Interviewer: The target is the septum site-determining protein MinC from Limosilactobacillus, possibly a single domain: MKLKDFLETDNFYTLTNSAKLLYLYLNAYKDKDNLVYCSKLIANMTSTTYKEFNELKDNNLIKFDEYSVPVEIVEGCN

The starting binder is a nanobody, numbered sequentially along its chain: QVQLQESGGGSVQPGGSLTLSCAASGYDFSAALLGWFRQAPGKENEGVAAIGLSSDLTTYADSVKGRFTISRDNAKDTVYLRMNSLKPEDTAIYYCASFVFDEEEGYVKTYWGQGTQVTVSS

Predicted starting complex, target first:
């Protein structure tokens, strides 16, 4: 999915601003399988916590388990 | 051509210290994010520590904060994990990882070391 098309989805548009930032950072650091291993470092970069990770999970944008690695992006964009 | 070589693992008594090293080659180390991960028997892979391009950008698992320190030396292409006040629950295989953006592929490639065993027991 192109980034532009994703930014216009209700699933993204209705996120809090910090969850939007976290999601965009996770997408920038994903591998070819939509996995992010450095997710805790990204949380520091974005000043986010488990709150934003749970918001993304609750909106079916990521999968993660108790802050273990990796975090999976369900619908990646480029 | 990317290689990560871990060293410094071993056995130590509780309260002891070890320093792990991971020497990298085959890429621009200074442009990579770096991390240490561990896996104990029957447990999921856990992120232990990570460091950004700036040595000031670091993060740690809650279980190791105040005891472990990650650092990088870009002149030696090496990332370190200094482990103090070791506990039996720190027993695991420790892996270094490098997160390298591949401009041709348009995504991050993760390179793993072979792992080094750390055992903490009396």
């Amino acid at each position: 999915m192109k980034l532009k098309d994703f930014l216009e989805t209700d699933n993204f548009y209705t996120l809090t601003n910090s969850a939007k930032l976290l999601y965009l950072y996770l997408n920038a650091y994903k591998d070819k399988d939509n996995l992010v291993y450095c997710s805790k470092l990204i949380a520091n970069m974005t000043s986010t916590t488990y709150k934003e990770f749970n918001e993304l999970k609750d909106n079916n944008l990521i999968k993660f388990d108790e802050y273990s690695v990796p975090v999976e992006i369900v619908e990646g964009c480029n | 051509q990317v290689q990560l070589q871990e060293s410094g693992g071993g056995s130590v008594q509780p309260g002891g210290s070890l320093t792990l090293s991971c020497a990298a080659s085959g890429y621009d180390f200074s442009a990579a994010l770096l991390g240490w991960f561990r896996q104990a028997p029957g447990k999921e892979n856990e992120g232990v520590a990570a460091i950004g391009l700036s040595s000031d950008l670091t993060t740690y698992a809650d279980s190791v904060k105040g005891r472990f320190t990650i650092s990088r030396d870009n002149a030696k292409d090496t990332v370190y994990l200094r482990m103090n006040s070791l506990k039996p629950e720190d027993t695991a295989i420790y892996y270094c990882a490098s997160f390298v953006f591949d401009e041709e592929e348009g995504y991050v490639k993760t390179y793993w070391g072979q792992g080094t065993q750390v055992t903490v027991s009396s």

Where does it sit?

Designer: Against the target's helical Y29, K40, L41, N44 and M45, and loops carrying K30 to K32, Y37, C38, S68 and V69. All structures and binding changes here are computed predictions, not measurements.

Interviewer: Each trial mutates the best binder so far, the incumbent. What does T58N/Y107H/V108F do?

Designer: It is predicted to improve binding and becomes the incumbent. In CDR3, the larger F108 keeps valine's contact with target Y29 and backbone hydrogen bond to K30, and adds A28. H107 still meets target D31 and K32, and N58 in CDR2 retains the backbone bond to N44. No single mutation can take the credit.

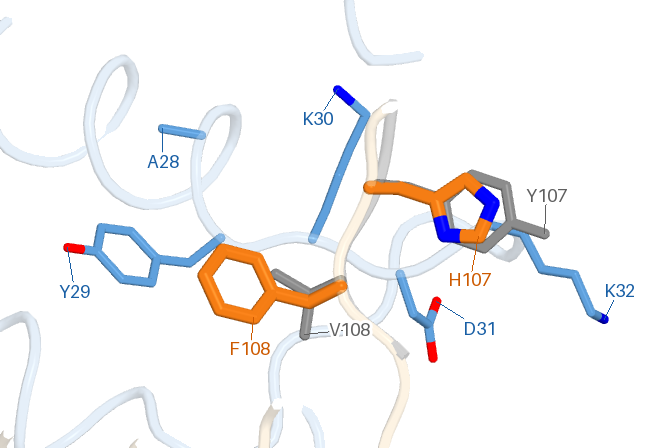
V108F and Y107H beside target A28 to K32, with old side chains gray, new ones orange and target residues blue. Each close-up shows one of several predicted models, with close polar atoms joined by dashes; only those that persist from model to model count as bonds in the text.

Interviewer: And T59A, in CDR2?

Designer: This is expected to help, and it is kept. Alanine touches target K40 and L41 as threonine does, so the hydroxyl seems dispensable. Framework E44 loses a hydrogen bond to target S68 but also escapes the like-charged D65, which may contribute.

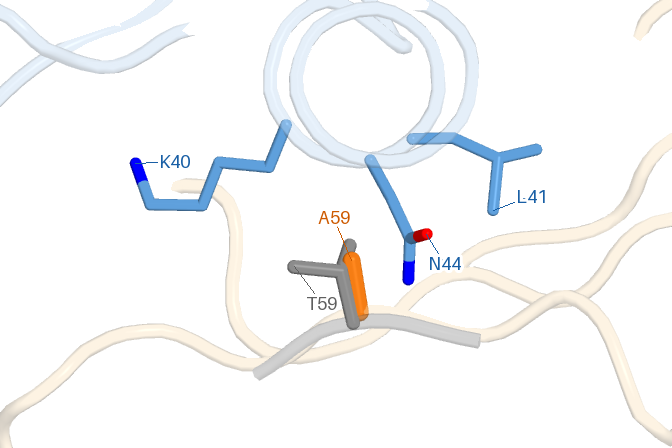
T59A with target K40, L41 and N44.

Interviewer: What about N58Y/F99Y/F108L?

Designer: The combination is computed to be strongly unfavorable. All three keep their partners, including target Y37 and C38 for CDR3's residue 99. Binder L57 loses target N44 and A59 loses L41, but that hardly explains so large a drop.

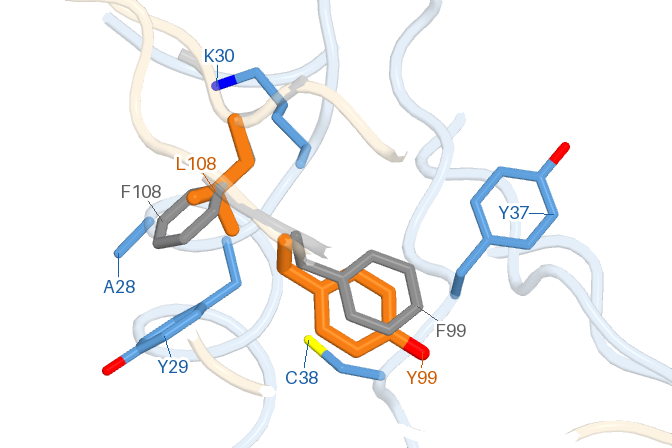
F108L and F99Y with target A28 to K30, Y37 and C38.

Interviewer: How does A50K fare, in CDR2?

Designer: It is predicted to impair binding severely. Alanine rests against target L41, whereas lysine moves to C38 and hydrogen-bonds to Y37's backbone. Framework contacts with target S68 and V69 rearrange, suggesting that the long, positive side chain fits poorly.

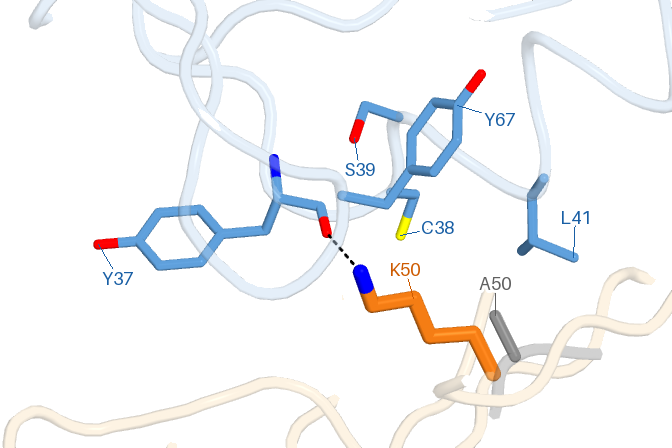
A50K with target Y37 to S39, L41 and Y67.

Interviewer: And A50P/F108Y?

Designer: Expected to hurt. Proline adds target C38 to its L41 contact, and Y108 keeps phenylalanine's partners. However, binder L33 loses target L41 and F37 loses V69. Rigid proline may shift its surroundings, though the tyrosine could share the blame.

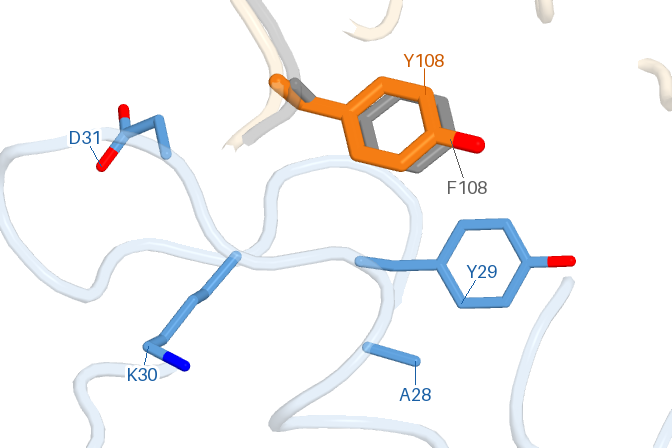
F108Y with target A28 to D31.

Interviewer: What does L57T do in CDR2?

Designer: Predicted binding is essentially unchanged, so leucine stays. Threonine gives up target N44 but holds L41 and M45, so a shorter side chain apparently suffices.

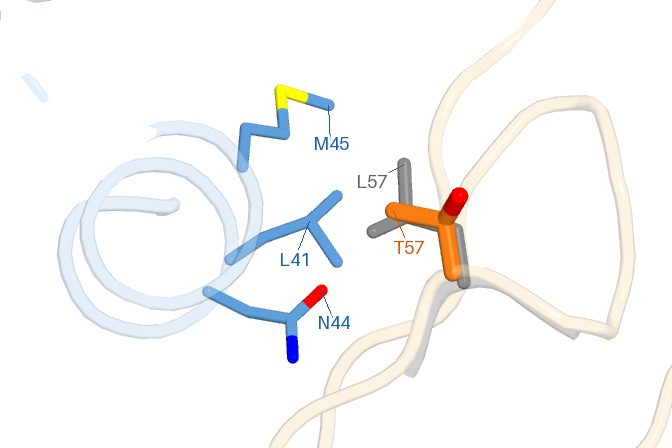
L57T with target L41, N44 and M45.

Interviewer: How about L33N/G52A/H107E?

Designer: Together they are expected to hurt badly. In CDR1, polar N33 loses leucine's contact with target Y29. A52 in CDR2 gains firmer contact with L41, but E107 leaves target D31, perhaps repelled, and F108's backbone bond to K30 disappears.

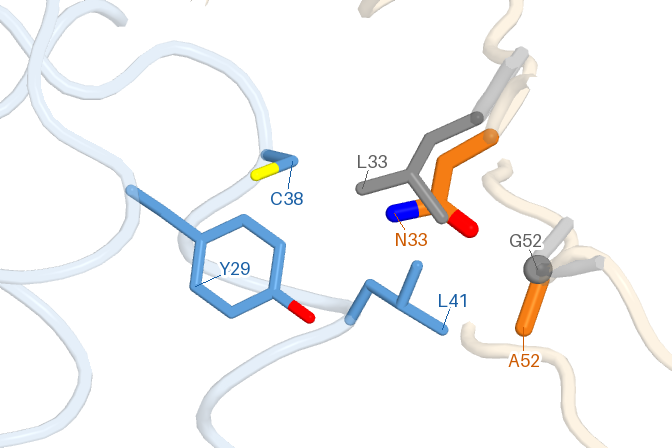
L33N and G52A with target Y29, C38 and L41.

Interviewer: And F99G alone?

Designer: It is computed to be highly unfavorable. The ring covering target Y37 and C38 is gone, glycine merely grazes L41, and the nanobody adopts another pose. That suggests F99 anchors the interface.

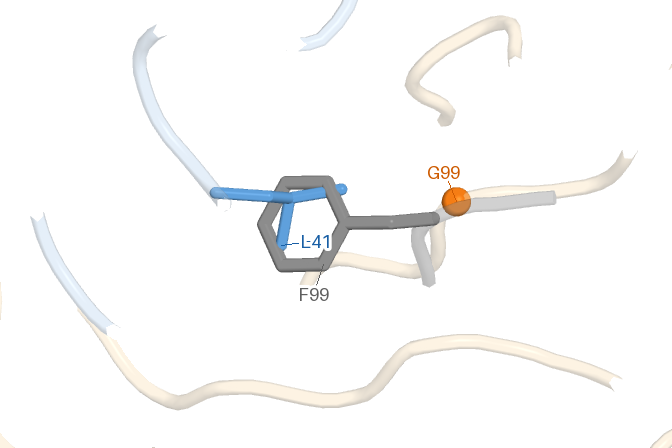
F99G near target L41, with the old binder laid onto the new pose.

Interviewer: What happens with G52L/F108L/T110I?

Designer: They are predicted to impair binding. L52 only brushes target L41, like glycine, and L108 keeps Y29 and K30. In CDR3, I110 settles against target D31 and Y37, which threonine scarcely reaches, and binder D62 gains a salt bridge to K40. Binder L57 loses N44, but the contacts leave the decline largely unexplained.

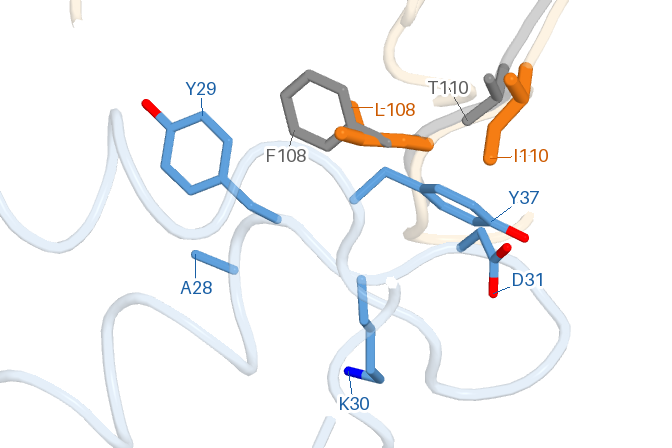
F108L and T110I with target A28 to D31 and Y37.

Interviewer: And E104D/H107F/F108V, all in CDR3?

Designer: That is computed to be about neutral, and the incumbent stands. Neither acid at 104 makes steady contact. F107 adds target K30, while V108 retains Y29 and the backbone bond. A ring at 108 therefore seems optional, at least alongside these mutations.

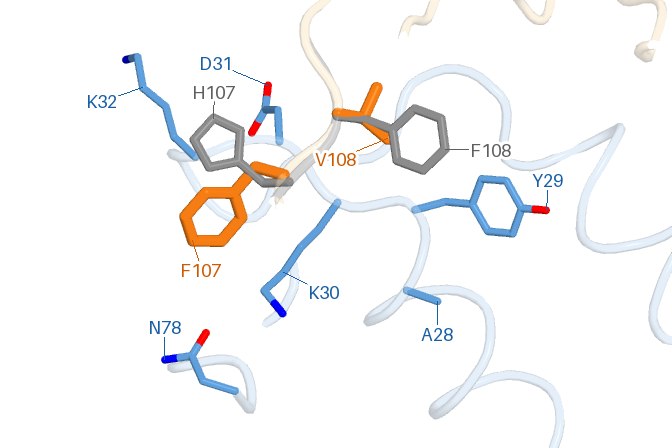
F108V and H107F with target A28 to K32 and N78.

Interviewer: What about N58G/F108K?

Designer: It is expected to hurt greatly. No reliable pose emerges, so the new contacts are unknown. Glycine might loosen the backbone bonded to target N44, and lysine puts a charge where a ring meets Y29.

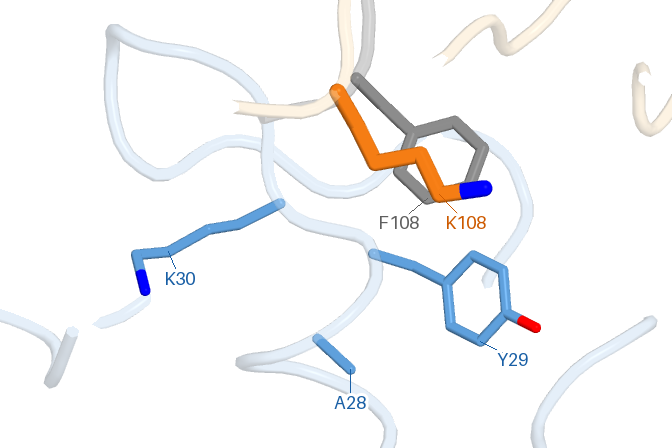
F108K with target A28 to K30.

Interviewer: And N58Y/A59I?

Designer: This pair is predicted to impair binding sharply. Y58 keeps the backbone bond to target N44, and I59 still touches K40 and L41, so the contacts give no clear cause. Since alanine outperforms threonine at 59, added bulk is a suspect, but so is Y58, now in its second poor variant.

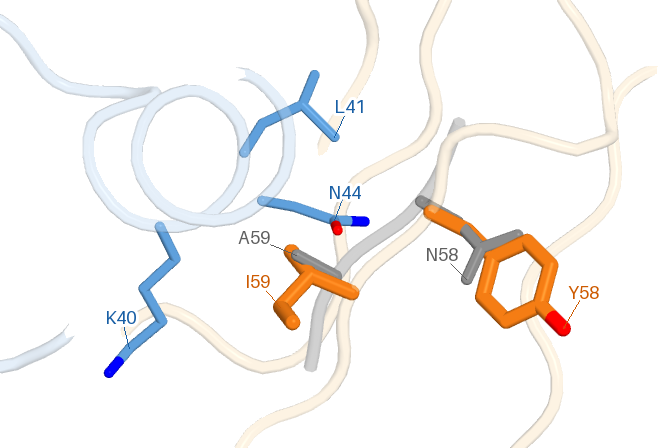
A59I and N58Y with target K40, L41 and N44.

Interviewer: What does H107W do?

Designer: It is expected to make little difference, so histidine remains. Tryptophan lies against the same target D31 and K32, suggesting room for rings of different sizes.

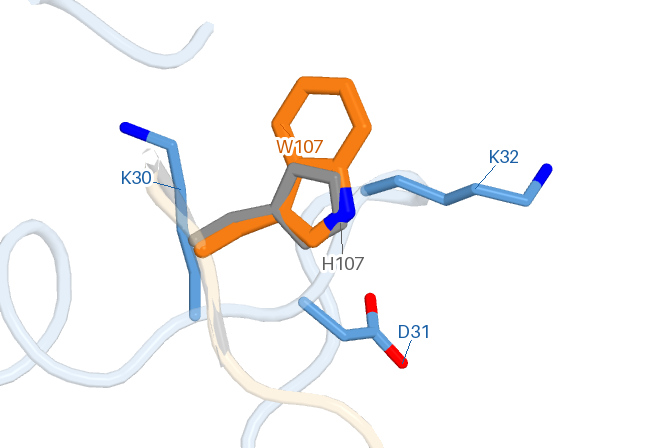
H107W with target K30 to K32.

Interviewer: How about L33I/A50D?

Designer: It is computed to be favorable and becomes the incumbent. I33 keeps target Y29 and L41. D50 retains alanine's L41 contact, adds C38 and hydrogen-bonds to the backbone of K40 and L41, while framework A61 gains K40. A short carboxylate suits exposed backbone NH groups near a helix's start, a plausible explanation, although I33 may contribute.

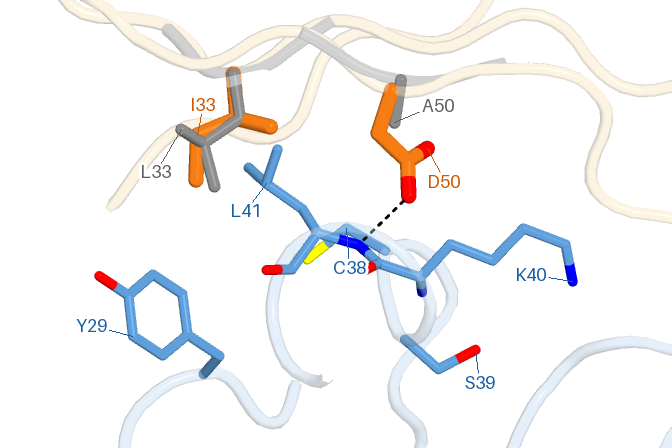
A50D and L33I with target Y29 and C38 to L41.

Interviewer: And F99Y/F108W?

Designer: Predicted to impair binding markedly. Y99 stays on target Y37 and C38, and W108 adds a hydrogen bond to A28's backbone. Yet binder D50 loses its bond to K40, and N45 its backbone bond to V69. The larger side chains may displace the nanobody.

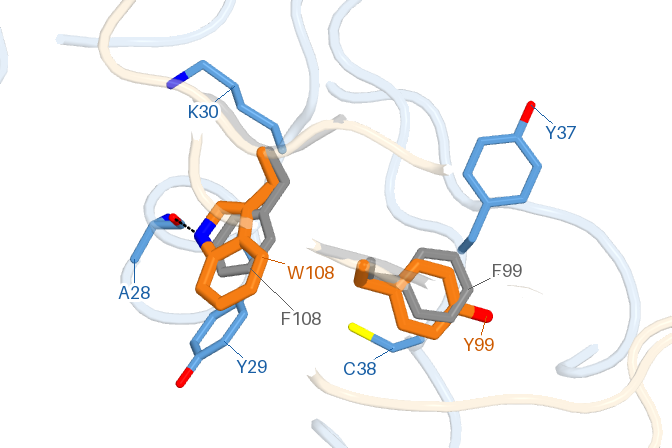
F108W and F99Y with target A28 to K30, Y37 and C38.

Interviewer: What of D50G/L57V/H107P?

Designer: These are expected to hurt considerably. G50 forfeits aspartate's hydrogen bonds and hardly reaches target L41. V57 keeps L41 and M45, but P107 trades D31 and K32 for A28 and K30. Framework contacts with target V69 also thin out, so the causes may be several.

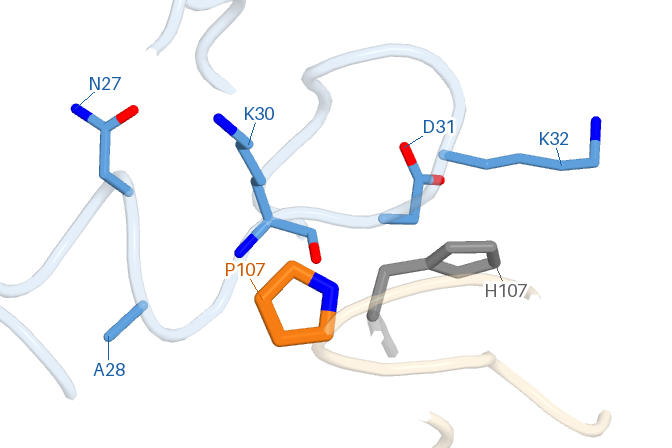
H107P with target N27, A28 and K30 to K32.

Interviewer: And D50F/L57F?

Designer: The pair is computed to be unfavorable. F50 touches target C38 and L41 but cannot make aspartate's hydrogen bonds, and F57 keeps M45 while losing L41. Hydrophobic bulk seems a poor replacement for those interactions.

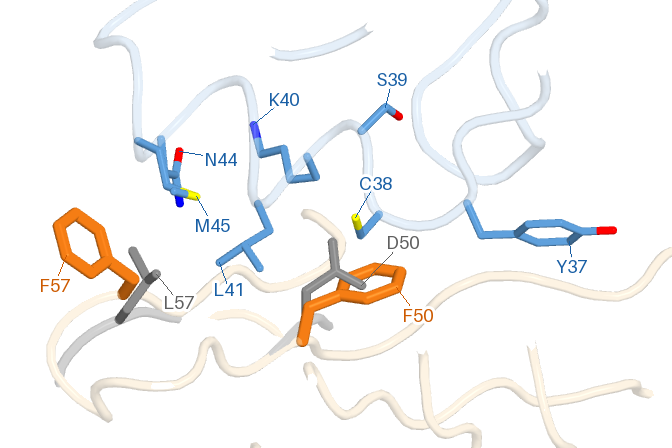
D50F and L57F with target Y37 to L41, N44 and M45.

Interviewer: Which design comes out best overall?

Designer: The one carrying L33I/A50D/T58N/T59A/Y107H/V108F. It has a confidently modelled interface and is predicted to bind far better than the start: QVQLQESGGGSVQPGGSLTLSCAASGYDFSAAILGWFRQAPGKENEGVADIGLSSDLNAYADSVKGRFTISRDNAKDTVYLRMNSLKPEDTAIYYCASFVFDEEEGHFKTYWGQGTQVTVSS

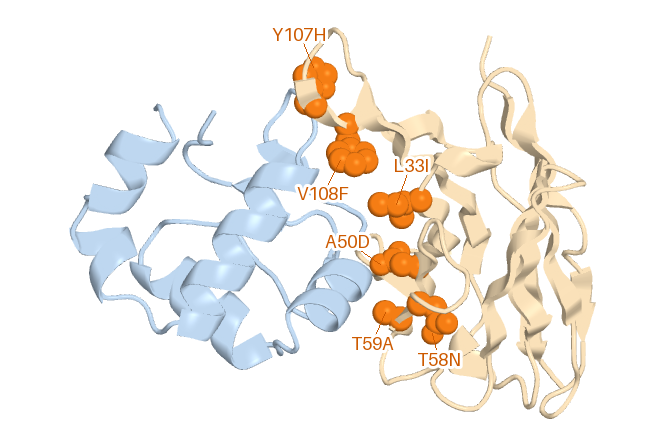
The final complex, target pale blue and binder pale orange, with side chains that differ from the start as orange spheres.

Interviewer: So what does this target want from a binder?

Designer: The predictions favor F99 over target Y37 and C38, an aliphatic residue at 33 against Y29 and L41, and aspartate at 50 bonding to the K40 and L41 backbone. They favor small alanine at 59, leucine or threonine at 57, a ring at 107 beside target D31 and K32, and phenylalanine or valine at 108 against Y29. Backbone bonds from binder 45, 58 and 108 to target V69, N44 and K30 complete the interface, with framework F37 and W112 on target Y37.

The clearest things to avoid are glycine at 99 and lysine at 50. Tyrosine at 58 or 99, and leucine at 108, recur in poorer variants, though never alone. Extra contacts by themselves do not ensure better predicted binding.